# Mutating a minibinder against a Knr4/Smi1-like protein

The target was a Knr4/Smi1-like domain-containing protein from Bacillota.

Target sequence: MSKIVTWKNSNGKLLGNEIVDAEKQLNVKFPQDYIEVVSENDGGYPHPNKFKFNDKEEVFNNLISFKEDDYSNIFEVLEDVFDRIVKGVIPIAEDPFGNLICFDFRDKKVPNVIFWNHEVADKDSEKSILFICETFTELLNMLY

Starting minibinder: MPRRTSGDRRRRRRRIEKAKSLKELEKIVEKMLESIVQAGLSEEEFREALRVILELVREYLAQ

All structures and mutational effects described here came from computation, not from experiment.

## Helix 1 and its neighbors

For binding to the target, R4S/R11H/K18E was predicted to be detrimental. Ser4, in the binder's N-terminal loop, only grazed the target's Phe97, against which Arg4 had rested. In helix 1, His11 traded salt bridges with the target's Asp80 and Glu94 for a hydrogen bond to Asp80. Glu18 replaced an attraction to the target's Glu76 with a negative charge near Glu76 and Glu79. Removing positive charge beside so many acids probably hurt.

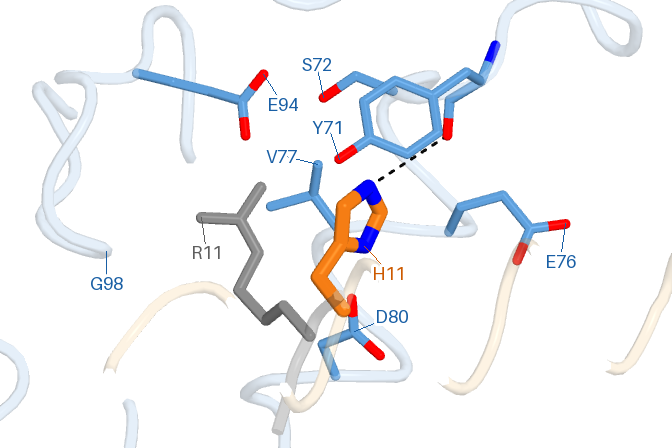
R11H near the target's Asp80 and Glu94, with the old side chain gray, the new one orange and target residues blue. Only one of the repeated predictions is pictured each time, with dashes for its possible hydrogen bonds; the discussion ignores those that don't recur across predictions.

The computed effect of R14Y/E34S/G40I, judged against the starting sequence as the working design, was a large reduction in binding. Arg14 had formed salt bridges with the target's Glu76, Glu79 and Asp80, which tyrosine cannot do. Glu34 had hydrogen-bonded to the target's Asn9, and Gly40 had brushed its Lys50. The variant could not be placed reliably, so its contacts were unknown.

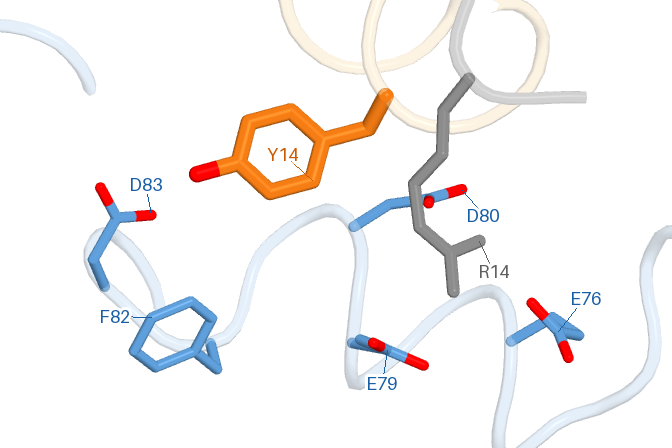
R14Y beside the target's Glu76, Glu79 and Asp80.

Between P2A/I28L/K31Q and the working design, the predicted advantage went to the working design. Leu28 in helix 2 lay against the target's Tyr71 as isoleucine had, while positions 2 and 31 made little contact before or after. The binder's Ala39 lost its backbone hydrogen bond to the target's Asn61, perhaps reflecting a small shift of the helix.

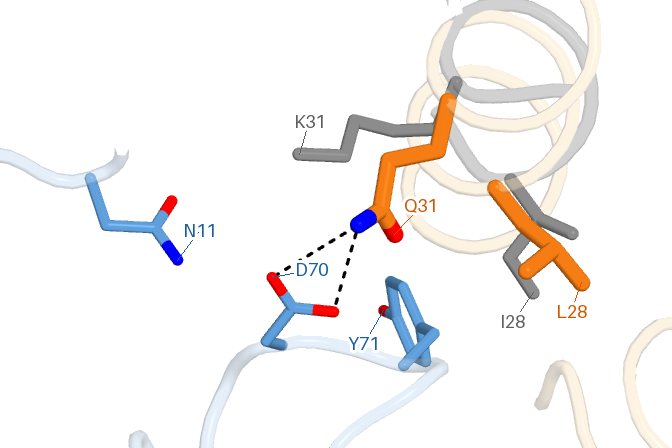
K31Q and I28L near the target's Asn11, Asp70 and Tyr71.

T5L/R14E/K31I was scored next, and the computed verdict was a large loss. No dependable binding arrangement emerged. Thr5 and Lys31 had been peripheral, so suspicion fell on the charge reversal at position 14, which in the old arrangement would face the target's Glu76, Glu79 and Asp80.

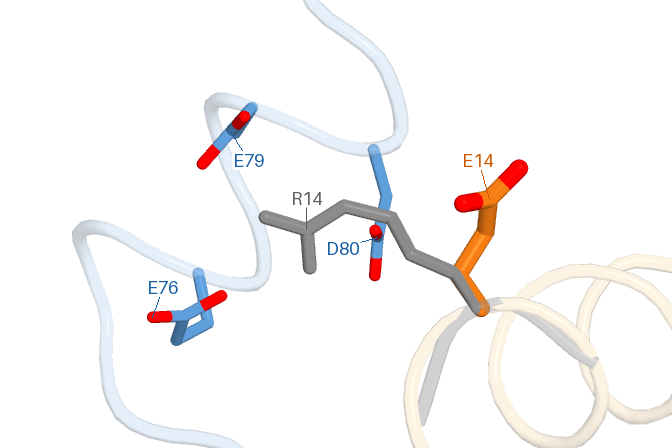
R14E, laid onto the earlier design's pose, with the target's Glu76, Glu79 and Asp80.

R11H alone was predicted to weaken binding. Histidine still leaned on the target's Asp80 and hydrogen-bonded to it and to Ser72, but the salt bridges to Asp80 and Glu94 were gone. In this background, a shorter, mostly uncharged side chain apparently left those acids less well compensated.

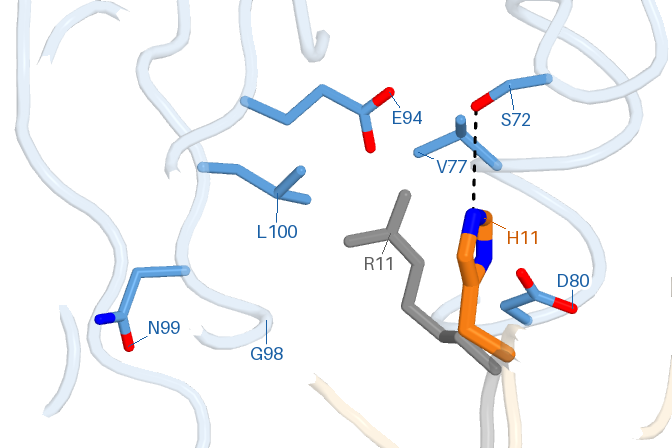
R11H among the target's Ser72, Asp80 and Glu94.

As a result of I28V, predicted affinity held about level. Valine is one carbon smaller than isoleucine but still reached the target's Tyr71, suggesting that the extra carbon added little. The working design kept Ile28.

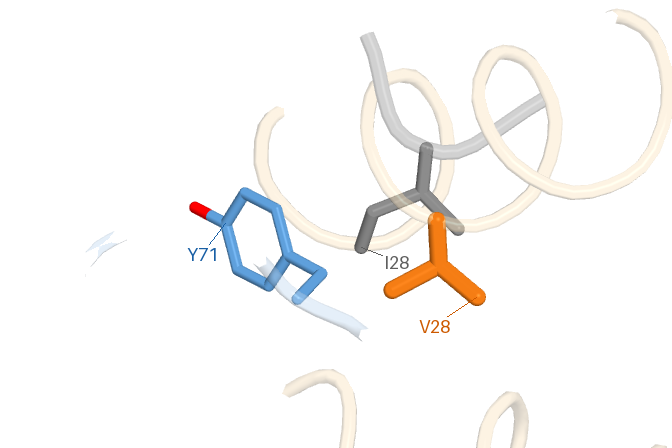
I28V next to the target's Tyr71.

For binding, R11P/R14L/E34D was predicted to be strongly detrimental. The complex was too uncertain to interpret. Both mutated arginines had paired with the target's acids, and proline could also have distorted helix 1. Asp34 shortened the side chain that had reached the target's Asn9.

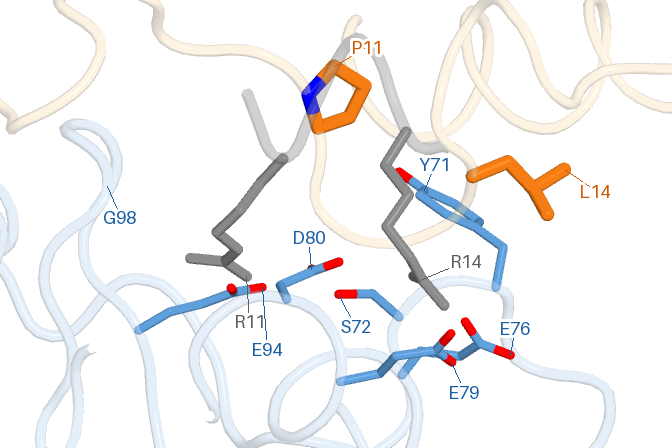
R11P and R14L, laid onto the earlier design's pose, near the target's Glu76, Glu79, Asp80 and Glu94.

## Helices 2 and 3 and the loop between them

The effect of R15F/A39F/E45L on modelled binding was a steep reduction, with no trustworthy placement of the binder. Arg15 had engaged the target's Tyr71, Glu76 and Asp80, and Glu45 in helix 3 had rested on its Phe97. Ala39 had sat against the target's Pro96 with its backbone bonded to Asn61, where a phenyl ring may not fit.

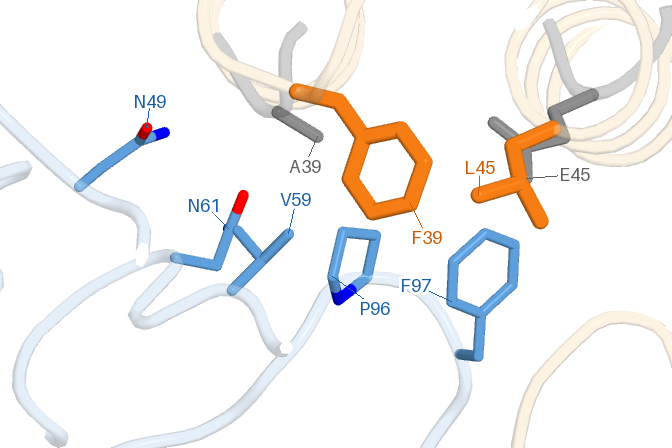
A39F and E45L near the target's Asn61, Pro96 and Phe97.

Against R11H/R14Y/L41W, the working design held a wide predicted advantage. The variant lacked two arginines that had paired with target acids, and it put bulky tryptophan where the loop residue Leu41 had fitted against the target's Pro96 and Phe97. Its position on the target was unresolved, as for every variant that replaced Arg14.

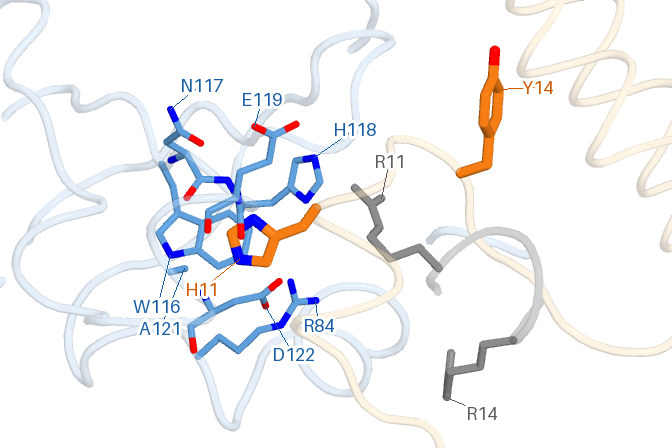
R11H and R14Y, laid onto the earlier design's pose, with target residues including Arg84, His118 and Glu119.

When S35K was scored, the computed verdict was a large gain. Ser35 in helix 2 had hydrogen-bonded to the target's Asn61. Lysine kept the backbone bond to Asn61 and reached farther, forming a hydrogen bond with the target's Ser72 and a salt bridge with Glu94. Its length and charge probably suited this site, although contacts also changed elsewhere: the binder's Asp8 gained a backbone bond to the target's Phe97, and Arg11 lost its salt bridge to the target's Asp80. This variant became the working design.

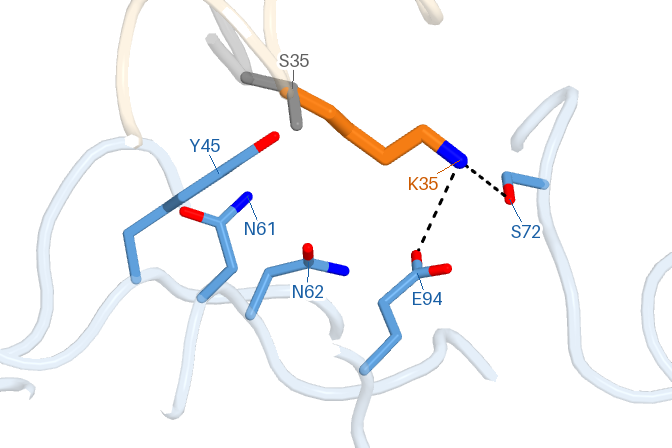
S35K among the target's Tyr45, Asn61, Ser72 and Glu94.

A49V weakened predicted binding. Ala49 in helix 3 had made no consistent contact, whereas valine reached the target's Phe97. Meanwhile, the binder's Arg14 and Arg15 lost salt bridges to the target's Asp83 and Glu76, respectively, and other contacts formed. These mixed changes did not clearly explain the loss, but an added hydrophobic contact was evidently no guarantee of improvement.

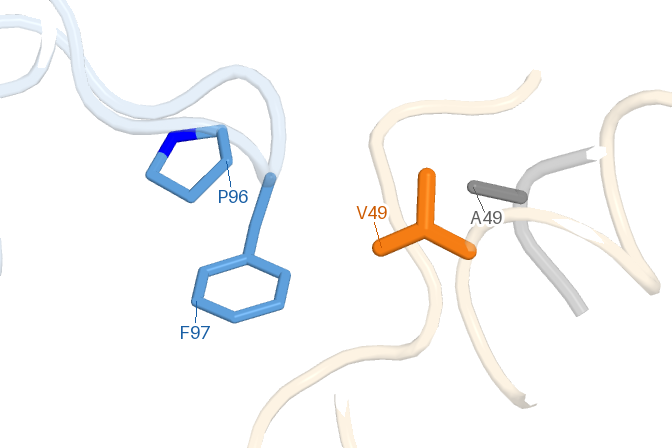
A49V beside the target's Pro96 and Phe97.

## The N-terminal loop and the start of helix 1

With G7V/R10E/K27E, predicted affinity decreased. In the working design, Arg10 had formed salt bridges with the target's Asp83 and Asp122, despite lying near its Arg84, and Lys27 had rested on the target's Tyr71. Neither glutamate kept a stable contact, while Val7 remained as marginal as glycine. The charge reversals were the likelier cause.

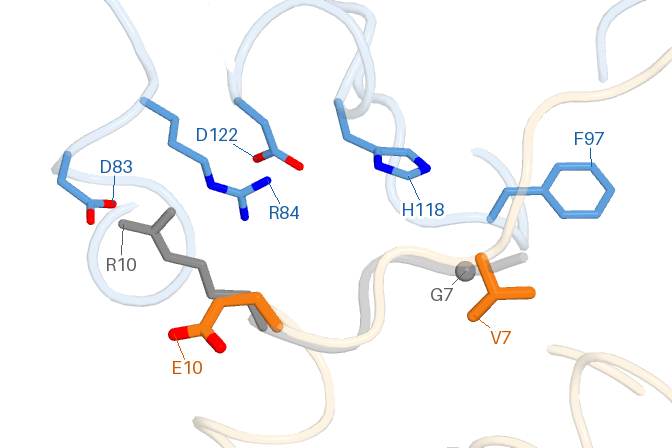
R10E and G7V near the target's Asp83, Arg84, Phe97 and Asp122.

For binding to the target, R10K/K18D/E34S was computed to be highly detrimental. Lys10 kept the salt bridge to the target's Asp83 but not to Asp122, and Ser34 lost the hydrogen bond and packing that glutamate had made with the target's Tyr45. Lys18 had paired with the target's Glu76, Glu79 and Asp80, whereas Asp18 brought a like charge near Glu79. As with K18E, repulsion plausibly contributed.

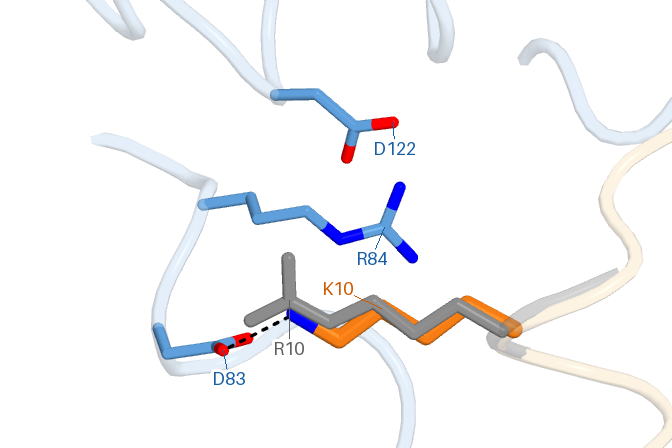
R10K with the target's Asp83, Arg84 and Asp122.

The predicted effect of T5H/S6K/R15Q, relative to the working design, was an improvement. Thr5 had made no lasting contact, but His5 nestled among the target's Glu58, Phe97, Asn99 and Phe115, hydrogen-bonding to Glu58 and Asn99. Its ring, both flat and polar, seemed suited to that mixed surface. Lys6 lay against the target's Glu119 and made backbone hydrogen bonds with His118 and Glu119. Gln15 gave up arginine's salt bridges to the target's Glu76 and Asp80 and settled on Tyr71. A better-anchored loop may have outweighed those losses, and all three mutations were carried forward.

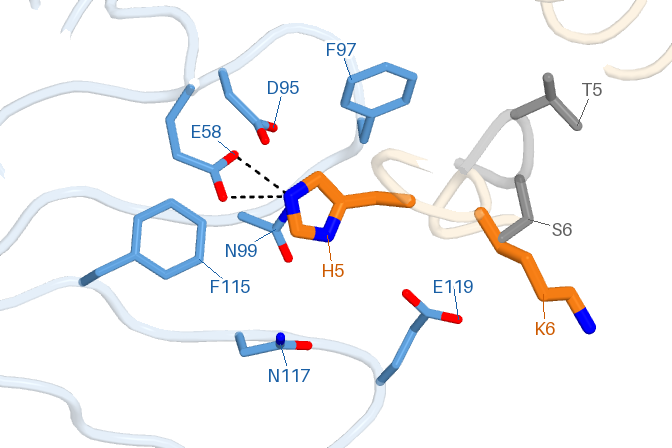
T5H and S6K, with the old binder laid onto the new pose, near the target's Glu58, Phe97, Asn99, Phe115 and Glu119.

## Helix 2 and the N-terminal contacts

Comparing E34R/K35Y/Q38S with the working design, the prediction strongly favored the working design. Arg34 lost the hydrogen bond to the target's Asn9. Tyr35 replaced the salt bridge to the target's Glu94 with a hydrogen bond, and Ser38 left the target's Tyr45 to bond with Asn61. The backbones of binder residues 35 and 39 both lost their bonds to Asn61, suggesting that helix 2 sat less snugly.

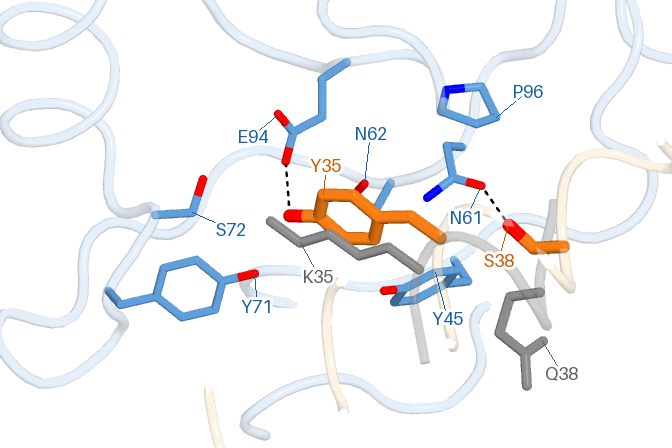
K35Y and Q38S near the target's Tyr45, Asn61 and Glu94.

On scoring K6A/D8S/K35S, the computed verdict was roughly neutral. Ala6 lost the backbone bonds to the target's His118 and Glu119, Ser8 lost a salt bridge to its Arg84, and Ser35 no longer reached its Ser72 or Glu94. New contacts may have compensated: the binder's Arg4 bonded to the target's His118, and Arg11 regained its salt bridge with the target's Asp80. Lys35 was therefore not indispensable in this combination, but the working design retained it.

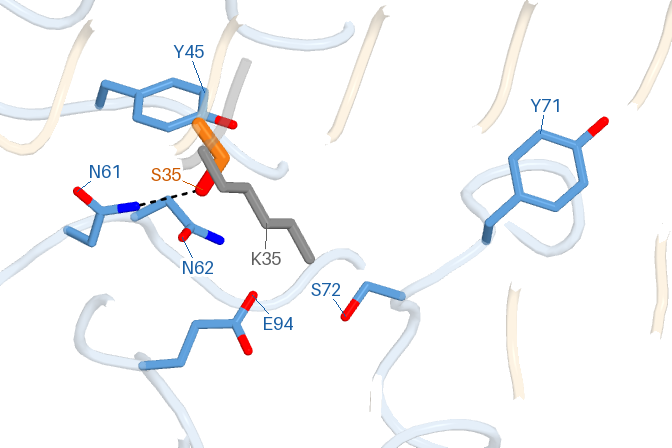
K35S among the target's Tyr45, Asn61, Ser72 and Glu94.

G7V/R11L/Q38M strengthened predicted binding. Leu11 stayed against the target's Asp80 while giving up arginine's links to Ser72 and Glu94. Unlike in the earlier His11 variants, the binder's Lys35 was present to serve both, which may have made Arg11 expendable. Met38 offered the target's Tyr45 a less polar partner than glutamine, and Val7 still only skimmed the target's Phe97 and His118. No mutation could be credited individually, and all three entered the working design.

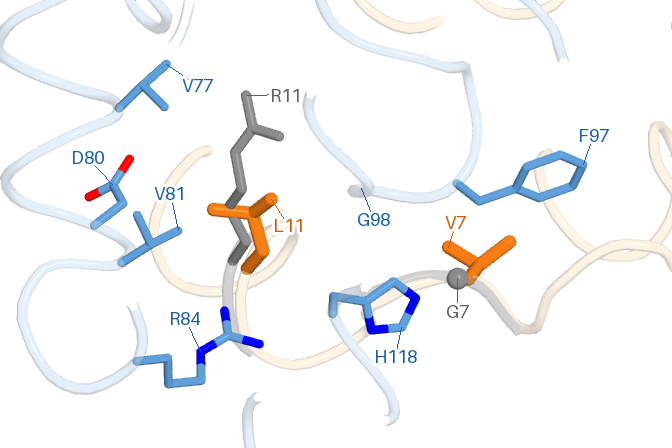
R11L and G7V near the target's Asp80, Phe97 and His118.

As a result of H5S/Q15R/M38Q, predicted affinity fell sharply. Ser5 kept contact with the target's Phe97 and Asn99 but lost Glu58 and Phe115. Arg15 left the target's Tyr71, as did the binder's Lys31 and Met32. Arg15 gained salt bridges to the target's Asp80 and Glu94, and Gln38 a hydrogen bond to its His47, but these apparently could not make up for the lost packing.

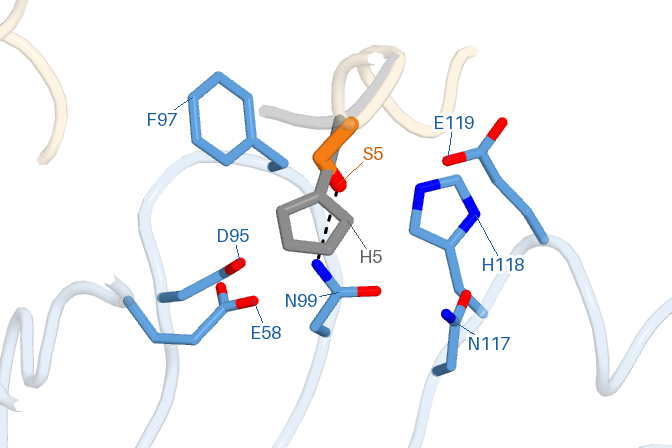
H5S near the target's Glu58, Phe97 and Asn99.

For binding to the target, K35R was predicted to be about neutral. Arginine preserved lysine's bonds to the target's Asn61, Tyr71, Ser72 and Glu94 and added a salt bridge to Asp70, with no clear benefit. Either long, positive side chain seemed to serve, and Lys35 stayed.

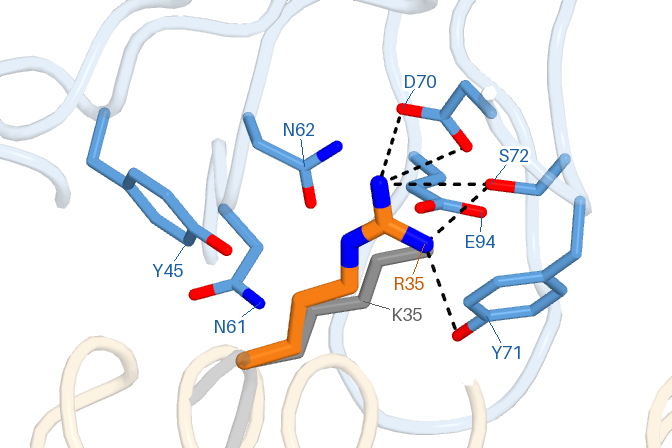
K35R among the target's Tyr45, Asp70, Tyr71, Ser72 and Glu94.

## The interface as a whole

The best design carried T5H/S6K/G7V/R11L/R15Q/S35K/Q38M. It was predicted to bind far better than the starting design, with a confidently modelled interface.

Final sequence: MPRRHKVDRRLRRRQIEKAKSLKELEKIVEKMLEKIVMAGLSEEEFREALRVILELVREYLAQ

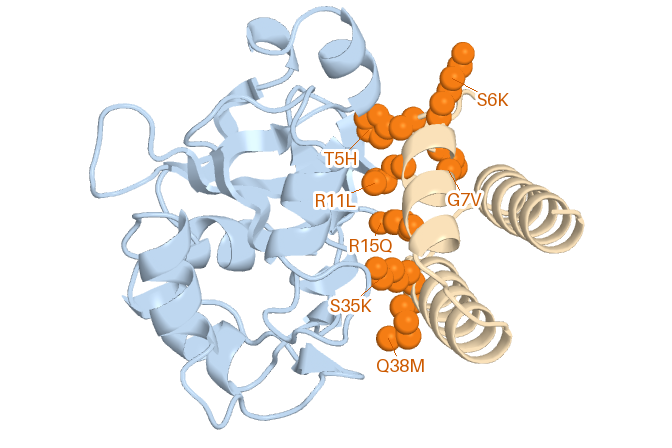
The final complex, with the target pale blue, the binder pale orange and side chains that differ from the start as orange spheres.

The predictions favored positive binder side chains at positions 14 and 18, facing the target's acidic helix around Glu76 and Asp80, although neither position was mutated alone. At position 35 they favored lysine or arginine reaching the target's Ser72 and Glu94, the only gain traced to a single mutation. With Lys35 present, leucine was acceptable at position 11.

The favored design also covered the target's rings: its Tyr71 with binder residues Gln15, Ile28, Lys31 and Met32, its Tyr45 with Glu34, Lys35 and Met38, and its Pro96 and Phe97 with Ala39, Leu41 and Glu45. A polar ring at binder position 5 appeared to anchor the loop between the target's Glu58, Asn99 and Phe115.

The predictions argued against histidine at binder position 11 in the starting background and valine at 49. Less directly, since the mutations came in groups, they disfavored replacing Arg14, placing acids at 10 or 18, and introducing large aromatics at 35, 39 or 41.